# Pairing a minibinder with a CooT family nickel-binding protein

A leucine sits in a helical turn just beyond one strand of the target, a bacterial CooT family nickel-binding protein. A 90-residue minibinder lays its first strand along that stretch and rests its first helix alongside.

Target sequence: MCQSNVYFLKNGQEELFMKDVSLLKPGAEEGELYLEGILGEQKKIRAKIKELQLTEHKIILELV

Starting binder: GPLPVSITLVEDDNNIAKITIRDKNGNVRAQLDKPVVVEEADFLEIGNNLLRMAEAGDEEARARLAALVEKYPGLKPIQDEMDRVLAKMQ

This is the structural model for those sequences.
């Protein structure tokens, strides 16, 4: 199972949104992402996936 | 098993995907030949299956990637390089 740290871009800078995410999928609403951590924490964010650095376990979102 | 490659997926504002596989020295081994417009859910699925192939040689992930290549033929160069990676992992 892969775990990834998820960031969002703000003014060209990466800010950590959630550590150790085990699940990332489209949410119930358009433009929404659902995230679940390896410890079961759950978050939602309105964002588009900008970049997946798969082997670095890093995901970068762009806020909508 | 060890990951002999680095894999990055980028999507721009027009949902055009850019996928790059690099060796451990940073040299590009595979890249999309032409722009590929990819649905958001498929973008995630592509990434998930590429990582499962690279980390574990996952044959189910390989089959799912093949299905995605049927939908997005522009992904073929990525599939070919991942097949080479899997062959080396044994």
């Amino acid at each position: 199972m892969c775990q990834s740290n998820v960031y969002f871009l703000k003014n060209g800078q990466e800010e950590l949104f959630m550590k150790d995410v085990s699940l990332l999928k489209p949410g119930a609403e358009e433009g929404e992402l659902y995230l679940e951590g390896i410890l079961g924490e759950q978050k939602k964010i309105r964002a588009k996936i900008k970049e997946l650095q798969l082997t670095e376990h890093k995901i970068i979102l762009e806020l909508v | 098993g060890p990951l002999p490659v680095s894999i990055t997926l980028v999507e721009d504002d027009n949902n055009i995907a850019k996928i790059t596989i690099r060796d451990k020295n940073g040299n590009v081994r595979a890249q999309l030949d032409k722009p590929v417009v990819v649905e958001e859910a498929d973008f995630l699925e592509i990434g998930n299956n590429l990582l499962r192939m690279a980390e574990a040689g996952d044959e189910e992930a390989r089959a799912r990637l093949a299905a995605l290549v049927e939908k997005y033929p522009g992904l073929k160069p990525i599939q070919d390089e991942m097949d080479r990676v899997l062959a080396k992992m044994q």

Every structure and binding outcome here comes from computation, and none from measurement. Mutations are always in the binder, and each mutant is compared with the baseline, the best design up to that point.

## 1. p.Leu9Ile and p.Ala41Phe

Is the mutant with p.Leu9Ile and p.Ala41Phe predicted to be the better binder? No, it is predicted to be worse, and the starting design remains the baseline.

Leu9, in the binder's first strand, pairs its backbone with target Leu52 and packs against target Leu52 and Leu54. Ala41, in the binder's helix, only grazes target Pro26. The mutant cannot be placed reliably on the target, and this pair alone cannot show which mutation is responsible.

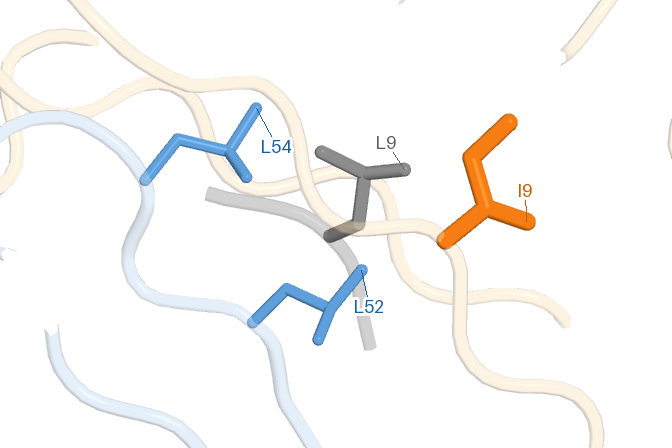
The p.Leu9Ile mutation, overlaid on the baseline pose, with the old side chain gray, the new one orange, and target Leu52 and Leu54 blue. Dashes in these pictures mark polar contacts in a single prediction; the text follows the consensus of the predictions, so the two can differ.

## 2. p.Ile7Arg

Does p.Ile7Arg bring about stronger binding than the baseline's? No, predicted binding weakens.

Binder Ile7, on the first strand, forms backbone hydrogen bonds with target Leu54 and Thr55 and leans against that leucine. With arginine, no dependable binding arrangement emerges. A long, charged side chain probably suits this nonpolar contact poorly.

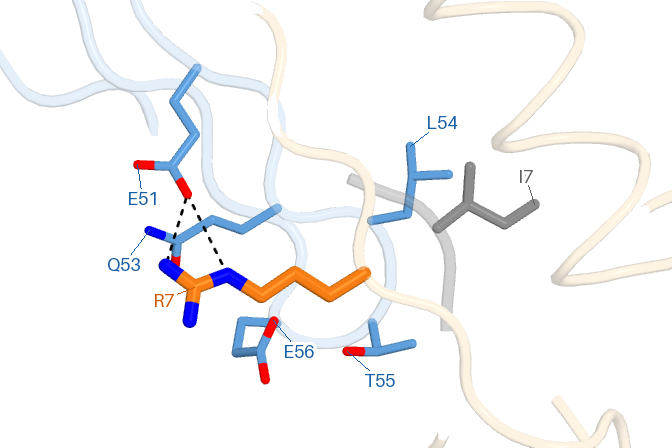
The p.Ile7Arg mutation with target Glu51, Gln53, Leu54, Thr55 and Glu56.

## 3. p.Asp12Asn

Does the p.Asp12Asn mutant gain or lose affinity? Neither; predicted affinity is about the same, and the baseline stands.

Binder Asp12, late in the first strand, has a backbone hydrogen bond to target Lys48, whereas asparagine makes no lasting contact. Binder Asn15 also loses its bond to that lysine, but binder Asp13 gains a salt bridge with it, which may compensate.

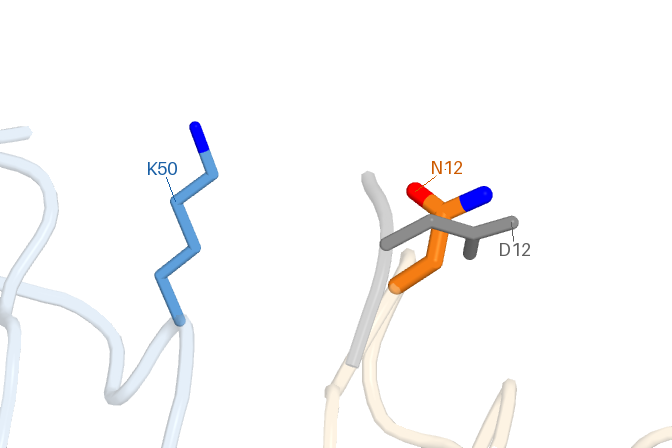
The p.Asp12Asn mutation beside target Lys50.

## 4. p.Ile7Gln

How would binding shift if the binder took on p.Ile7Gln? It is predicted to weaken, so isoleucine stays.

Glutamine puts a polar amide where isoleucine meets target Leu54, and the binder's placement becomes uncertain. Since neutral glutamine and charged arginine both fare worse, lost hydrophobic packing is a likelier explanation than charge alone.

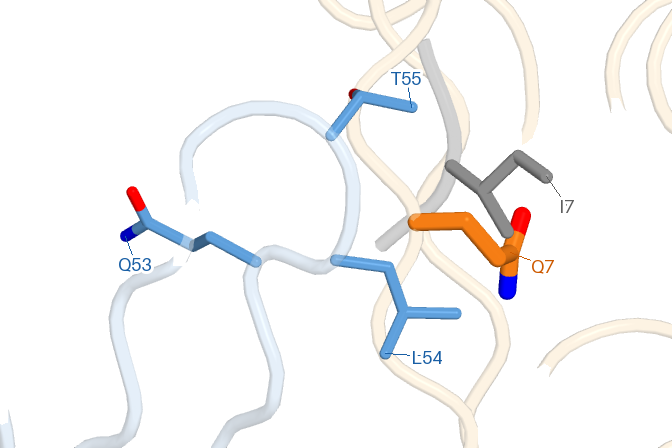
The p.Ile7Gln mutation, overlaid on the baseline pose, with target Gln53, Leu54 and Thr55.

## 5. p.Leu9Ile

How would p.Leu9Ile alone change the interaction? Its modelled strength hardly changes, and the mutation is not kept.

Isoleucine, equal to leucine in size, preserves the backbone bond to target Leu52 and the packing against target Leu52 and Leu54. The loss in mutant 1 therefore seems to stem from p.Ala41Phe, alone or in combination, perhaps through crowding near target Pro26.

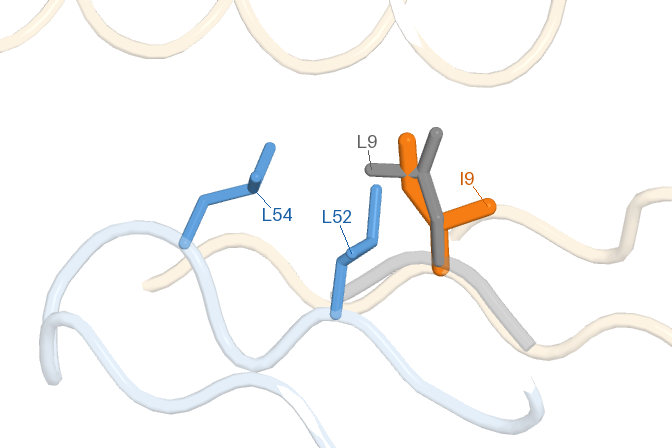
The p.Leu9Ile mutation with target Leu52 and Leu54.

## 6. p.Gly47Asp

Is the p.Gly47Asp mutant predicted to be the better binder? No, it is predicted to be far worse.

Gly47, in the binder's helix, lies just within reach of target Leu52 and Leu54. The aspartate mutant has no convincing fit to the target. Glycine probably lets the helix approach closely, while aspartate forces both bulk and charge against the leucines.

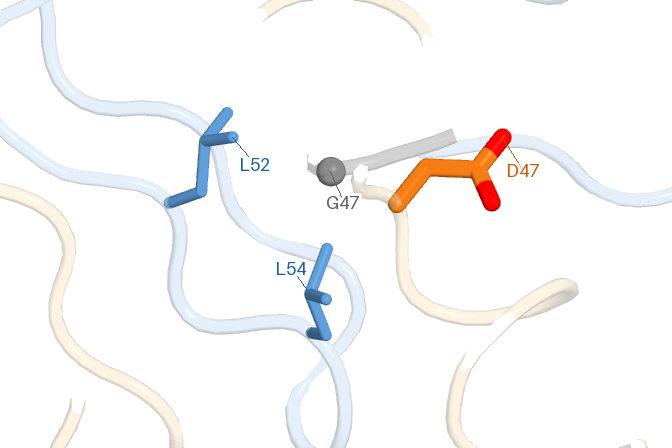
The p.Gly47Asp mutation beside target Leu52 and Leu54.

## 7. p.Leu9His and p.Phe43Tyr

Do p.Leu9His and p.Phe43Tyr bring about stronger binding? No, computed binding weakens, and neither is kept.

Binder Leu9 packs against target Leu52 and Leu54, while Phe43 reaches from the binder's helix to target Ile49 and Leu52. Both replacements bring polar groups to this greasy surface, which may explain why the complex is no longer well defined. Their separate effects are unknown.

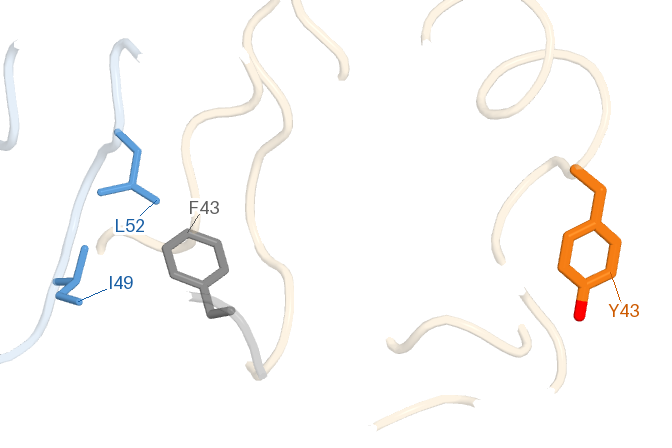
The p.Phe43Tyr mutation, overlaid on the baseline pose, with target Ile49 and Leu52.

## 8. p.Glu11Leu

Does the p.Glu11Leu mutant gain or lose affinity? It gains predicted affinity and becomes the baseline.

Glu11, on the binder's first strand, rests against target Lys48 and pairs its backbone with target Lys50. Leucine keeps only the backbone bond. Elsewhere, binder Glu40 gains packing against target Ile49, and binder Ile7 loses its bond to target Thr55. The binder may sit more favorably, but these contacts do not clearly explain the gain.

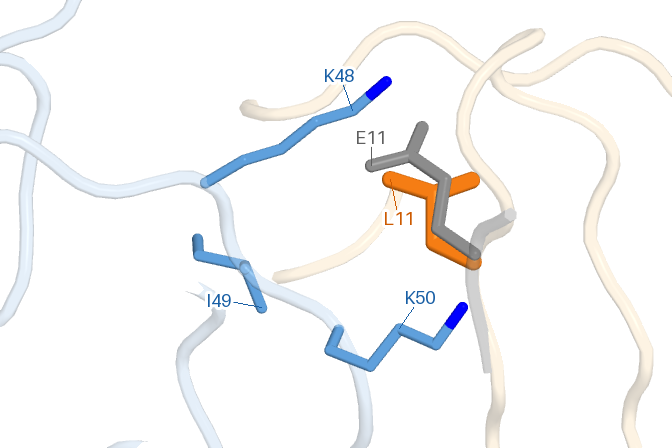
The p.Glu11Leu mutation with target Lys48, Ile49 and Lys50.

## 9. p.Glu55Lys

How would binding shift if the binder took on p.Glu55Lys? It is expected to weaken sharply, so glutamate stays.

Glu55, in the binder's helix, hydrogen-bonds to target His57 in the starting design, though in the baseline it only brushes target Cys2 and His57. Lysine leaves the binder without a reliable placement. Reversing the charge may be unfavorable near the histidine and the target's amino terminus, but such light contacts hardly account for so large a loss.

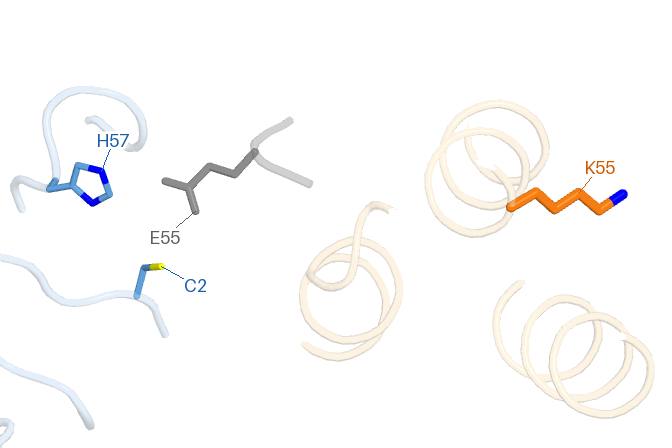
The p.Glu55Lys mutation, overlaid on the baseline pose, with target Cys2 and His57.

## 10. p.Glu39Thr

How would p.Glu39Thr change the interaction? It is predicted to strengthen it greatly, and it joins p.Glu11Leu in the baseline.

Binder position 39 lies in the loop just before the first helix. Neither side chain touches the target consistently, so contacts do not explain the result. Threonine often caps the start of a helix and might steady this one, but that is conjecture.

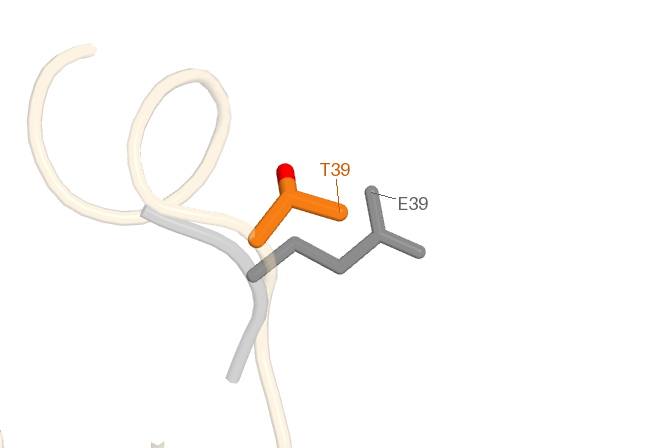
The p.Glu39Thr mutation, with no target residue near enough to draw.

## 11. p.Ile7Met and p.Phe43Ile

Is the mutant with p.Ile7Met and p.Phe43Ile predicted to bind better? No, it is predicted to bind far worse.

In the baseline, binder Ile7 covers target Leu54, and binder Phe43 covers target Ile49 and Leu52. Both replacements are hydrophobic, yet no trustworthy complex results. Shape probably matters as well, although the loss cannot be assigned to either the flexible methionine or the missing ring.

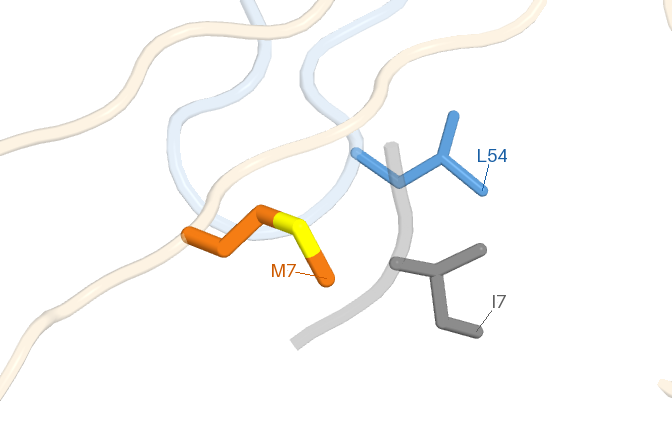
The p.Ile7Met mutation, overlaid on the baseline pose, beside target Leu54.

## 12. p.Asn48Asp and p.Ala54Leu

Do p.Asn48Asp and p.Ala54Leu bring about stronger binding? Yes, predicted binding strengthens, and both enter the baseline.

Both sit in the binder's first helix. Binder Asn48 packs against target Met1; aspartate keeps that contact and adds hydrogen bonds to the backbone of target Met1 and Cys2. A carboxylate plausibly suits the hydrogen-bond donors and positive charge of an amino terminus. Binder Ala54 has no regular contact, whereas its replacement skims target Thr55, against which binder Leu51 now also packs. Neither mutation is tested alone, so the credit belongs to the pair.

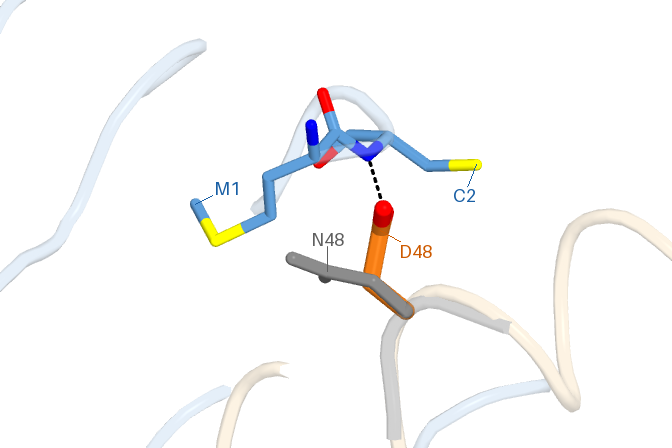
The p.Asn48Asp mutation with target Met1 and Cys2.

## 13. p.Leu44Gly

Does the p.Leu44Gly mutant gain or lose affinity? It loses a great deal of predicted affinity and is set aside.

Leu44, in the binder's helix, nestles against target Leu24, Ile49 and Leu52. Glycine retains only a faint contact with the last of these. Removing the side chain probably leaves a hydrophobic gap and may also loosen the helix.

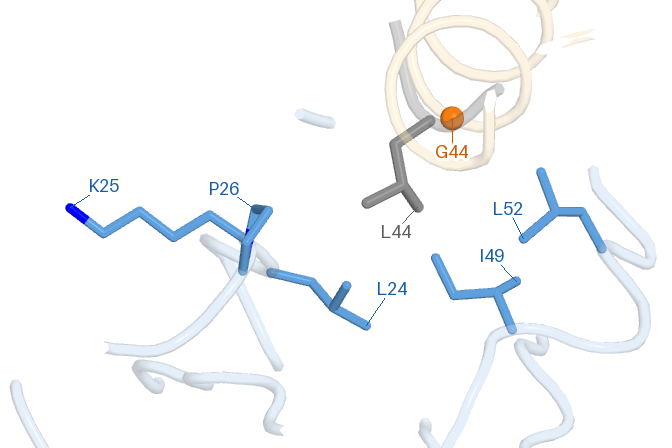
The p.Leu44Gly mutation with target Leu24, Lys25, Pro26, Ile49 and Leu52.

## 14. p.Val5His

How would binding shift if the binder took on p.Val5His? It is predicted to stay about level, so the baseline holds.

Val5, in the loop before the binder's first strand, only grazes target Thr55. Histidine gains a backbone hydrogen bond to that threonine, but binder Leu3 and Leu51 stop packing against it, and binder Leu44 loses its packing with target Leu52. The gain and losses may cancel.

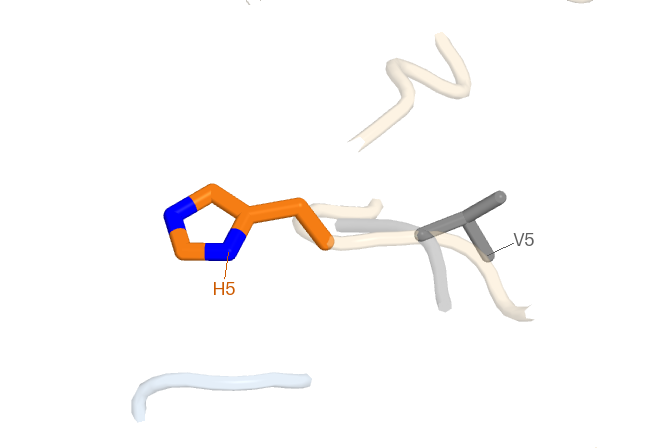
The p.Val5His mutation, with no target residue close enough to show.

## 15. p.Asp12Ser

How would p.Asp12Ser change the interaction? Its computed strength is much the same, and aspartate stays.

In this baseline, binder Asp12 scarcely reaches target Lys48, while serine makes a backbone hydrogen bond to it. Together with the asparagine mutant, this suggests that the bond comes and goes with little consequence.

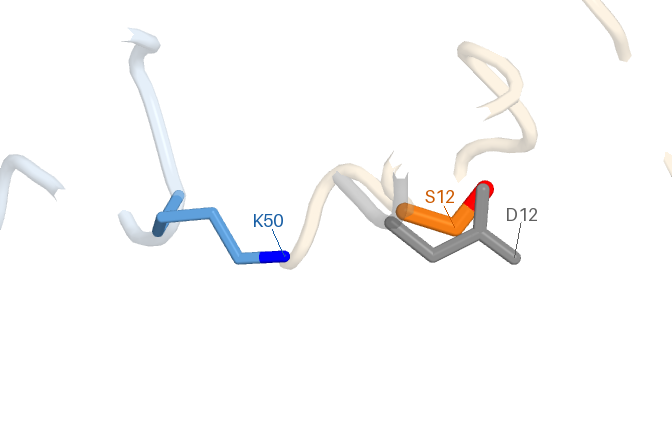
The p.Asp12Ser mutation beside target Lys50.

## 16. p.Thr8Arg

Is the p.Thr8Arg mutant predicted to be the better binder? No, it is predicted to be comparable, and it is not kept.

Thr8, on the binder's first strand, lies against target Glu51. Arginine keeps that contact and adds a salt bridge. The attraction may be offset by the cost of shedding water and restraining a long side chain.

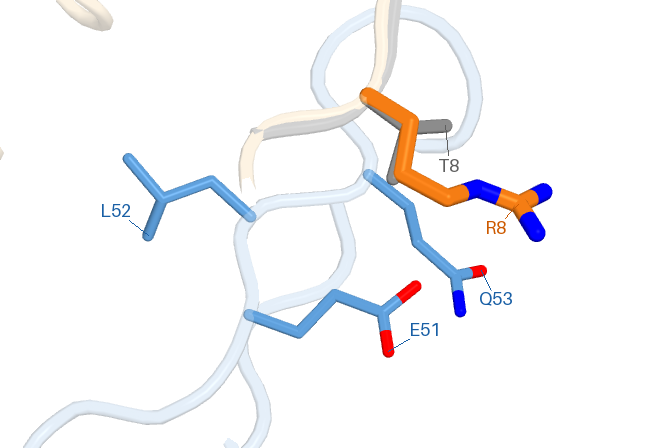
The p.Thr8Arg mutation with target Glu51, Leu52 and Gln53.

## What the target asks of a binder

The best design is mutant 12, which carries p.Glu11Leu, p.Glu39Thr, p.Asn48Asp and p.Ala54Leu. Its interface is modelled with confidence, and it is predicted to bind far better than the start.

Final binder: GPLPVSITLVLDDNNIAKITIRDKNGNVRAQLDKPVVVTEADFLEIGDNLLRMLEAGDEEARARLAALVEKYPGLKPIQDEMDRVLAKMQ

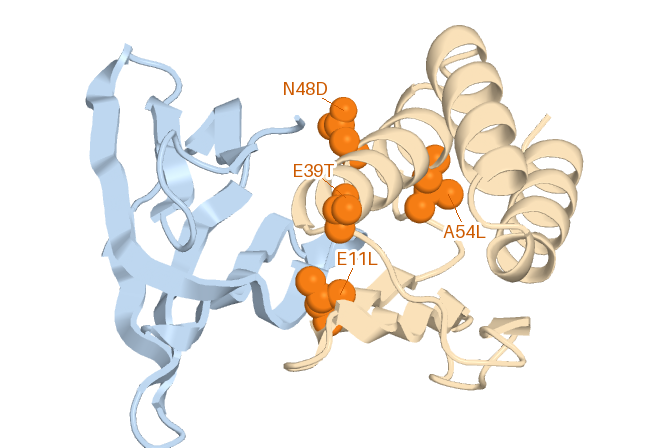
The final complex, with the target pale blue, the binder pale orange, and side chains that differ from the start as orange spheres.

The predictions favor a binder strand whose positions 7, 9 and 11 pair with the backbone of target Leu54, Leu52 and Lys50. Its preferred side chains are nonpolar: isoleucine at 7, leucine or isoleucine at 9, and leucine at 11. On the binder's helix, they favor Phe43 and Leu44 over target Ile49 and Leu52, with tiny Gly47 at the close approach. They also favor the binder's acidic Glu55 near target His57, its Asp48 at the target's amino terminus together with its own Leu54, and its Thr39 ahead of the helix.

The predictions disfavor polar side chains at binder position 7, glycine at 44, aspartate at 47 and lysine at 55. Phenylalanine at 41, methionine at 7, histidine at 9 and replacements for Phe43 are suspect, though each appears only in a double mutant. The added polar contacts at binder positions 5, 8 and 12 bring no clear predicted gain.